Q: What surface of the target, a NUDIX hydrolase from Cyanophyceae, does this minibinder cover?
Target: MKEQSHWHTLERFIEIHTPWLTFIGEKLEDERQQILEYWRVEKADSLIIITIQNNQLILPNLSYRPGVKEVTLDFAGGRVTQGLSLHANAYEILHRELGLLHSDILTLTPLNHIGWAINSSFSNQKLYGFVAEISPHTIIRDQWLGRTYPNHSEGINQLLKDLTCLQCRTVLWEWLALEVRKP
Starting binder: GKLELDPNDEEQVKKGVDRVQELIFGFNGYTSDPEFAANLPKYREDARQRLKEEGYSEEAVDQMMKKFNEAMA

Predicted starting complex, target first:
Amino acid sequence: MKEQSHWHTLERFIEIHTPWLTFIGEKLEDERQQILEYWRVEKADSLIIITIQNNQLILPNLSYRPGVKEVTLDFAGGRVTQGLSLHANAYEILHRELGLLHSDILTLTPLNHIGWAINSSFSNQKLYGFVAEISPHTIIRDQWLGRTYPNHSEGINQLLKDLTCLQCRTVLWEWLALEVRKP
Amino acid sequence: GKLELDPNDEEQVKKGVDRVQELIFGFNGYTSDPEFAANLPKYREDARQRLKEEGYSEEAVDQMMKKFNEAMA
């Protein structure tokens, strides 16, 4: 059996709660009994949704991102709210960012079953990915529609040039890898 | 009379689920509510009351909420 090594929390000397994150400064004892001062955050998980209609990838309006001080192109996405399943969170995100209702969505398929760590040395945040297939009869109104990319090699290559968010790129690459393996 | 919902009519169920979604997700802008889980009973109750104001019977409201919960599971 493999031995599991866990560090011990000796003290949390900083613990600041905000609506969006908890900032923690703590003393840890590692497996060699050395004491570390460690700084980290706890925050809600992230959820990113690839949205497909009529063989087009559909992205919502570009938004300003204060973290990088740029307007960026992103798939529909948001934080995972406790009290709702991952599927319910995905439906809420699609409603909020693309104006979609449950009946507009033909399928909603997870890309992963275990959350992917976004920055494991700094936060507990995990990433979850979904693919949503939208009814061909649904009209996504202009107010919700940012950009579309055809689902073929040239379209995907252009989308990859336009996406600068690592979470979005990771979800897109995972989806592409799964599409290659389909019979 | 009051509006009813036939739980075996797929189109009525779809419209019912869509309406509950609009009321719960549109009411609270819930992605900006960090206490969503604690507030969910209130959001559900507000949605129930709104559906009654729209003319649905209590049985129809119960079915709409049930179908919504199933769709979001």

A: Mainly the target's helical stretch from Ala88 to His95, the neighboring Leu101 to Ser103, and loops around Thr81 and Pro19. All structures and binding effects here come from computation, not measurement.

Q: Compare the binder's Gln21Arg+Phe36Leu variant with the incumbent, the best design so far. Which binds more tightly?

A: The incumbent, by a wide predicted margin. Gln21 rests against target Leu101 and hydrogen-bonds to the His102 backbone, while Phe36 touches target Thr81 and Leu84. The variant has no reliable placement, and either change could be responsible.

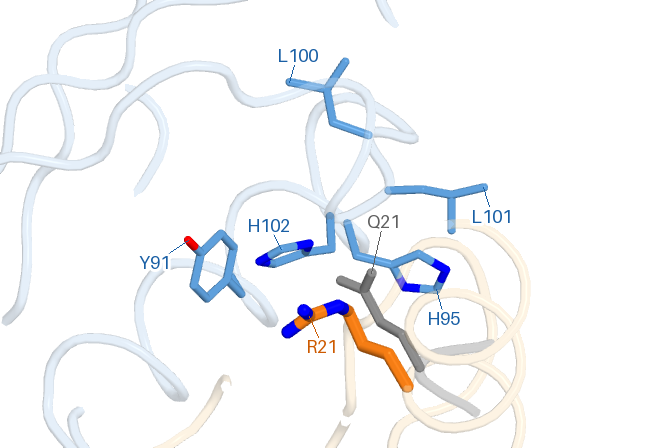
Gln21Arg overlaid on the earlier pose near target Leu101 and His102, with the old side chain gray, the new orange and target residues blue. Dashes in these pictures mark polar contacts in a single prediction; the text counts only contacts that most of the models share.

Q: Is Thr31Gly a stronger binder?

A: No, it is predicted to bind about as well, so the incumbent stays. This loop threonine only grazes target Arg96, and glycine grazes Glu92 and Arg96, suggesting the side chain contributes little.

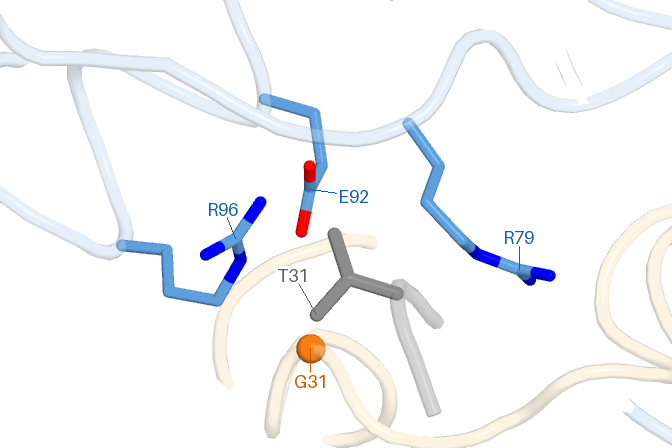
Thr31Gly with target Arg79, Glu92 and Arg96.

Q: Tell me whether Gly26Ser+Asn28Arg affects binding.

A: It seems to: predicted binding improves, and both changes carry forward. In the first helix, Asn28 has no lasting contact, whereas Arg28 forms a salt bridge with target Glu92 and a hydrogen bond to Thr81, despite the like charges of Arg79 and Arg96 nearby. Binder Asp33 also pairs with target Arg79, and binder Ser32 meets target Trp20. Ser26 makes no stable contact, so arginine is the likelier contributor, though it is not tested alone.

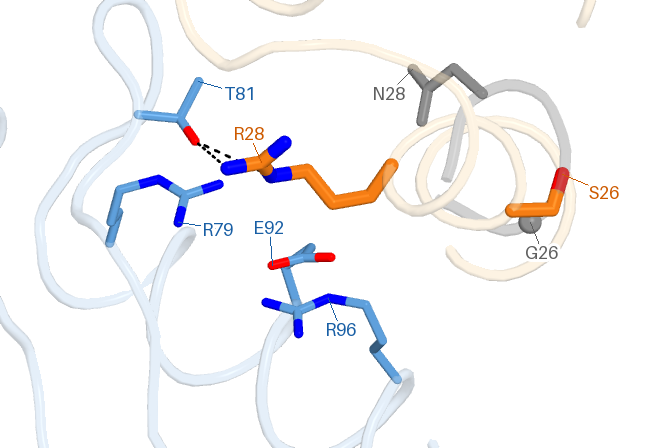
Gly26Ser+Asn28Arg near target Thr81 and Glu92, with the old binder overlaid on the new pose.

Q: Does Phe25Asn+Arg28His bind more tightly than the incumbent?

A: No, predicted binding is much weaker. Phe25 lies against target Leu84, Tyr91 and Glu92. Small, polar asparagine probably cannot replace that ring, and histidine is shorter than arginine and mostly uncharged. No dependable pose emerges to separate the two effects.

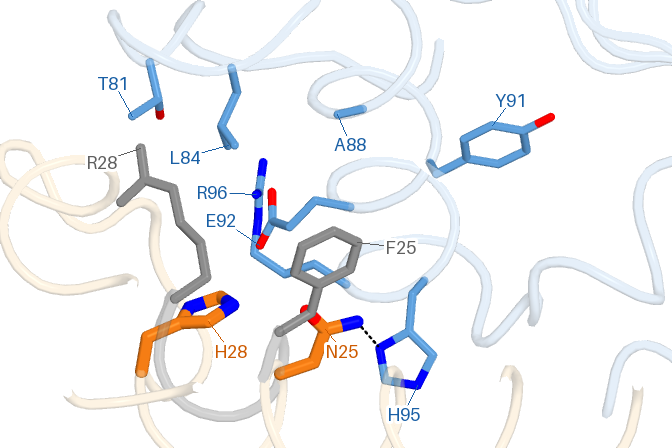
Phe25Asn+Arg28His with target Leu84, Tyr91, Glu92 and Arg96.

Q: Real talk, is Asp33Glu bad news for binding?

A: No, good news: predicted binding rises, and this becomes the incumbent. At the start of the second helix, glutamate keeps the salt bridge to target Arg79 and also reaches Ala44 and Thr81. The extra methylene plausibly lets the same charge sit more snugly.

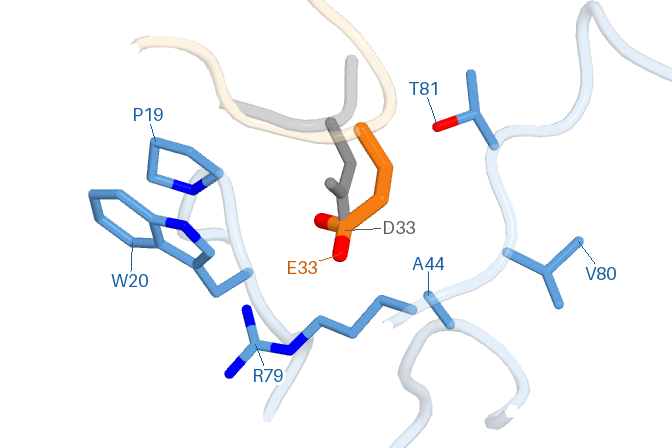
Asp33Glu with target Ala44, Arg79 and Thr81.

Q: Which binds more tightly, Asp18Glu+Arg28Phe or the incumbent?

A: The incumbent is predicted to, by far. Asp18, in the first helix, hydrogen-bonds to the backbone of target His102 and Ser103 and to the Ser103 side chain. A longer acid may overshoot that arrangement, while phenylalanine cannot make Arg28's hydrogen bond to target Thr81. The variant's position is too uncertain to tell which matters.

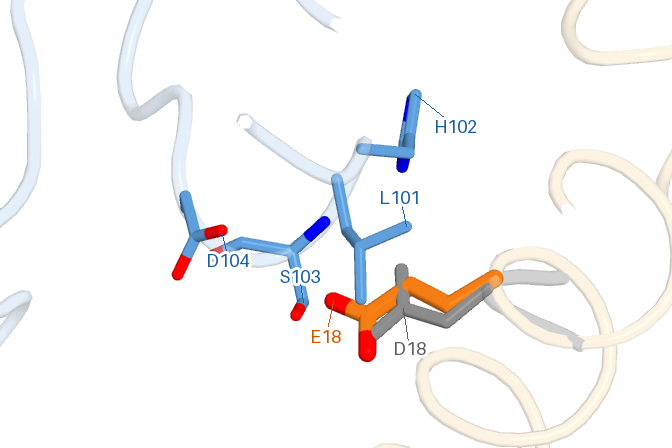
Asp18Glu overlaid on the earlier pose beside target His102 and Ser103.

Q: Is Asp18Lys+Ala37Lys+Ala73Val a stronger binder?

A: No, it is predicted to be far weaker, with no convincing pose. Lysine's side chain cannot accept hydrogen bonds as Asp18 does. The alanines only brush the target, Ala37 at Thr81 and Ala73 at Ser85 and His87, so position 18 is the main suspect, though the larger replacements could also interfere.

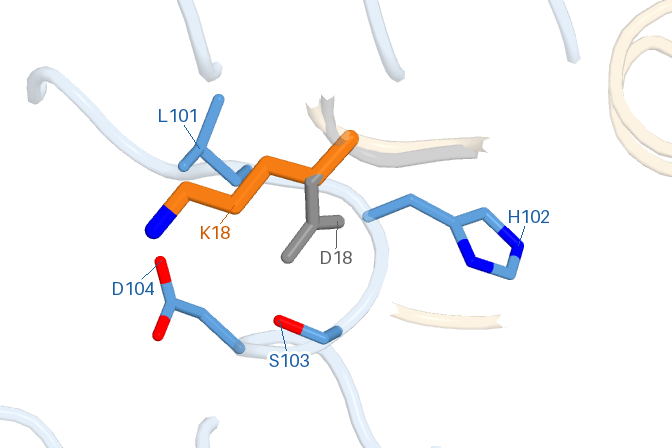
Asp18Lys overlaid on the earlier pose near target Leu101, His102 and Ser103.

Q: Does Phe25Tyr affect binding?

A: It seems to: predicted binding weakens, and Phe25 stays. Both rings contact target Tyr91 and Glu92, so the contacts don't explain the loss. Perhaps the added hydroxyl is awkward to accommodate.

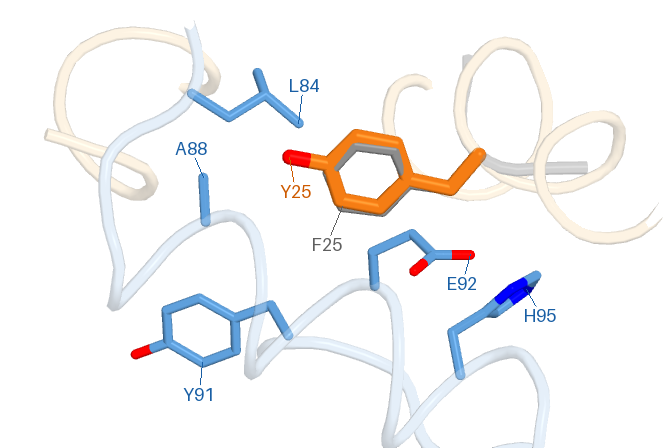
Phe25Tyr with target Leu84, Tyr91 and Glu92.

Q: Does Glu22Ile+Ser32Arg bind more tightly than the incumbent?

A: No, predicted binding is essentially unchanged, and neither change is kept. Position 22 still touches target Leu101, and loop position 32 still touches target Pro19 and Trp20. Contacts elsewhere shift both ways. Both positions look tolerant, unless their effects cancel.

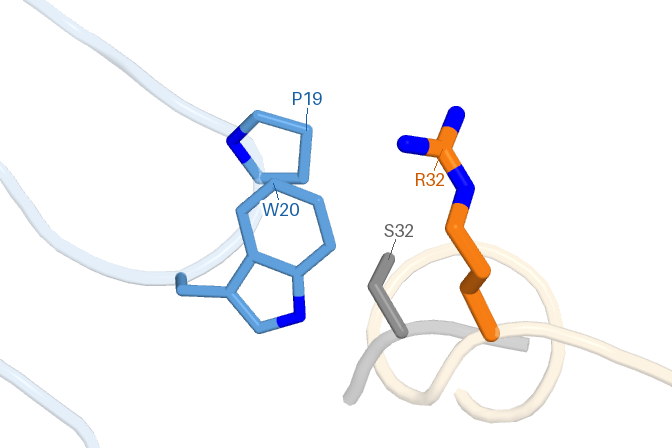
Ser32Arg with target Pro19 and Trp20.

Q: Is Gln21Met+Ala37Glu bad news for binding?

A: No, predicted binding rises sharply, making this the incumbent. Met21 gives up glutamine's hydrogen bonds to the backbone of target Tyr91 and His102, but nestles among Tyr91, His95, Leu101 and His102. A flexible, nonpolar chain plausibly suits those rings and the leucine. In the second helix, Glu37 goes beyond alanine's glancing contact to lie against target Thr81 and Gln82, hydrogen-bonding to the latter's backbone. The two changes cannot be credited separately.

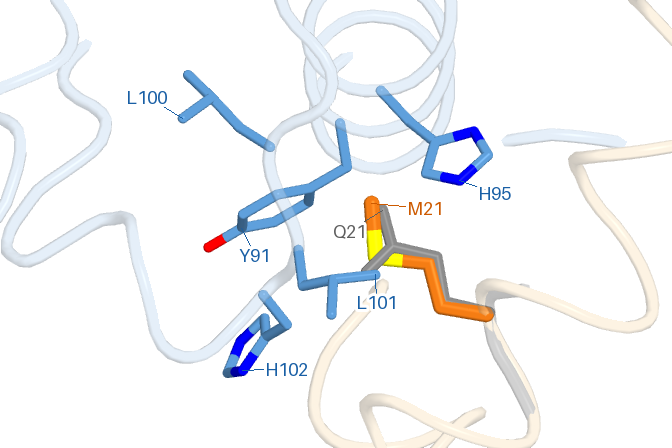
Gln21Met with target Tyr91, His95, Leu101 and His102.

Q: Compare Gly16Ala+Ser26Gly+Pro41Ala with the incumbent. Which binds more tightly?

A: The variant, by prediction, so all three changes carry forward. The contacts offer no explanation: positions 16 and 41 have no lasting target partner, and position 26 skims target His95 either way. Alanine favors helices more than glycine or proline does, so it may steady the binder's first two helices.

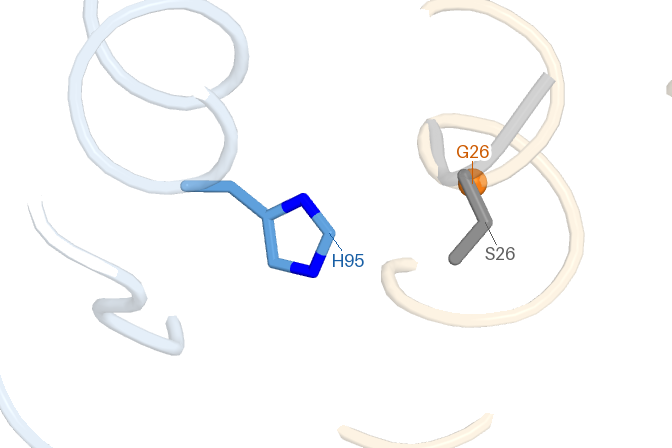
Ser26Gly beside target His95.

Q: Is Arg28Tyr+Glu33Asp a stronger binder?

A: No, it is predicted to be much weaker. Tyr28 keeps contact with target Glu92 but not Arg96. Asp33 hardly reaches target Arg79, losing the salt bridge and the hydrogen bond to Thr81, and binder Glu37 loses its hydrogen bond too. This fits the earlier preference for glutamate at 33, though tyrosine may share the blame.

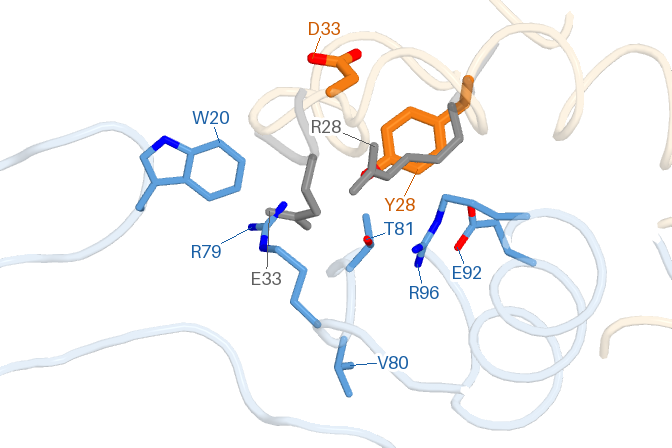
Arg28Tyr+Glu33Asp with target Arg79, Thr81, Glu92 and Arg96.

Q: Tell me whether Pro34Glu+Met72Phe affects binding.

A: It seems to: predicted binding weakens greatly. Pro34 sits against target Pro19 and Trp20, whereas glutamate merely brushes Pro19, so a nonpolar contact appears lost. In the third helix, Phe72 retains methionine's contacts with target Ala88, Tyr91 and His102 and its backbone hydrogen bond to Ser85, leaving any cost there unexplained.

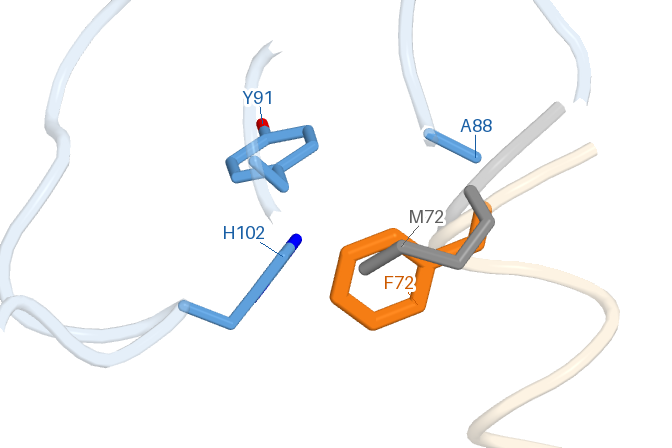
Met72Phe with target Ala88, Tyr91 and His102.

Q: Does Phe25Ser+Glu37Gln bind more tightly than the incumbent?

A: No, predicted binding is far weaker, and the variant has no trustworthy placement. Serine is probably too small to cover target Leu84, Tyr91 and Glu92. Gln37 removes the charge next to the target's Gln82 backbone, which may also matter.

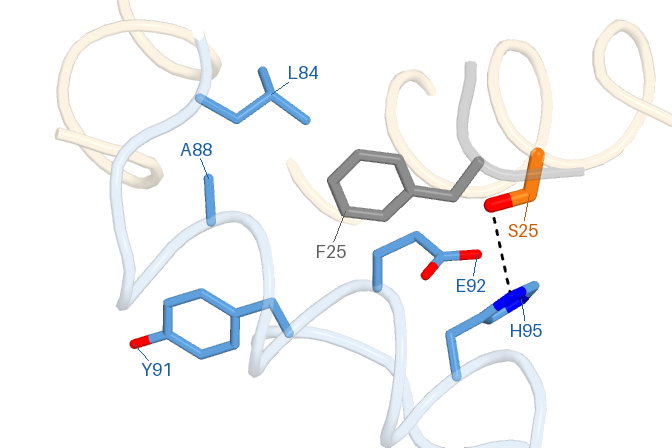
Phe25Ser with target Leu84, Tyr91 and Glu92.

Q: Is Met21Thr+Arg28Gln bad news for binding?

A: Yes, predicted binding suffers badly. Of methionine's target partners, the short threonine keeps only His95, and Gln28 loses arginine's hold on target Glu92 and Arg96. Binder Glu33 also switches its salt bridge from target Arg79 to Arg96. Lost reach at either position could account for the drop.

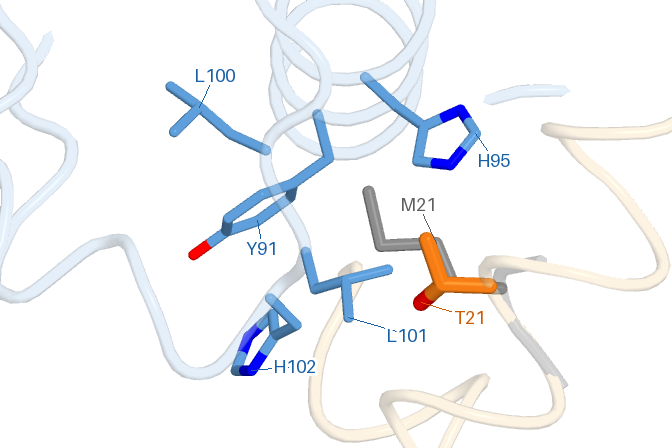
Met21Thr with target Tyr91, His95, Leu101 and His102.

Q: Which binds more tightly, Glu22Leu+Met72Tyr or the incumbent?

A: The incumbent, by a large predicted margin. The variant finds no credible pose. Position 22, against target Leu101, seemed to tolerate isoleucine, so suspicion falls on Tyr72, whose rigid ring may fit poorly among target Ala88, Tyr91 and His102. Neither aromatic at 72 is tested alone, however.

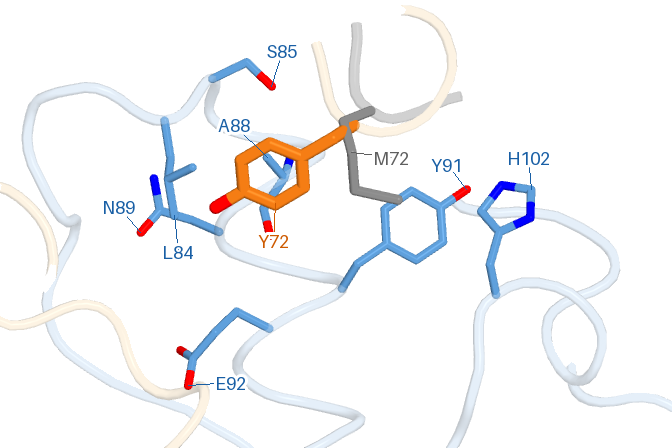
Met72Tyr overlaid on the earlier pose near target Ala88, Tyr91 and His102.

Q: Which design is best overall?

A: The one carrying Gly16Ala+Gln21Met+Asn28Arg+Asp33Glu+Ala37Glu+Pro41Ala, with position 26 back to glycine. It is predicted to bind far better than the start, and its modelled interface is confident.
Final binder: GKLELDPNDEEQVKKAVDRVMELIFGFRGYTSEPEFEANLAKYREDARQRLKEEGYSEEAVDQMMKKFNEAMA

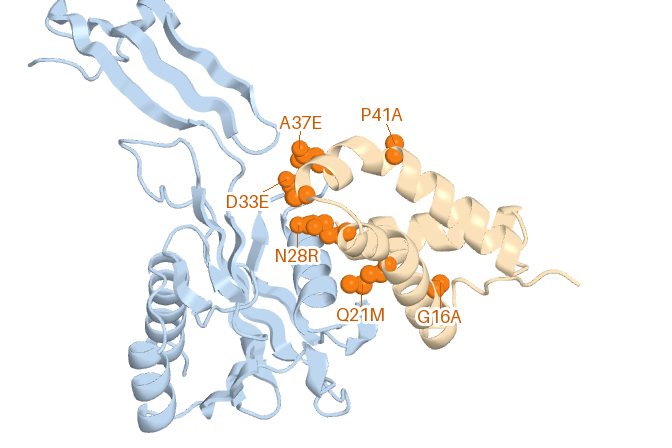
The final complex, with the target pale blue, the binder pale orange and side chains that differ from the start as orange spheres.

Q: What does this target want from a binder?

A: The predictions favor nonpolar side chains around the target's Tyr91: flexible methionines at binder positions 21 and 72, and phenylalanine at 25. Beside them, they favor a short acid, Asp18, for the target's His102 and Ser103 backbone.

Around the target's Thr81, they favor long, charged side chains: Glu33 for target Arg79, Glu37 for the Gln82 backbone, and Arg28 toward Glu92. Binder Pro34 covers target Pro19 and Trp20, and alanines at 16 and 41 may support the helices.

The clearest single lessons are to choose glutamate over aspartate at 33 and to avoid tyrosine at 25. The predictions also discourage small polar residues at 21 or 25, aromatics at 72, and replacing Asp18, Arg28 or Pro34, although that evidence comes from combined changes.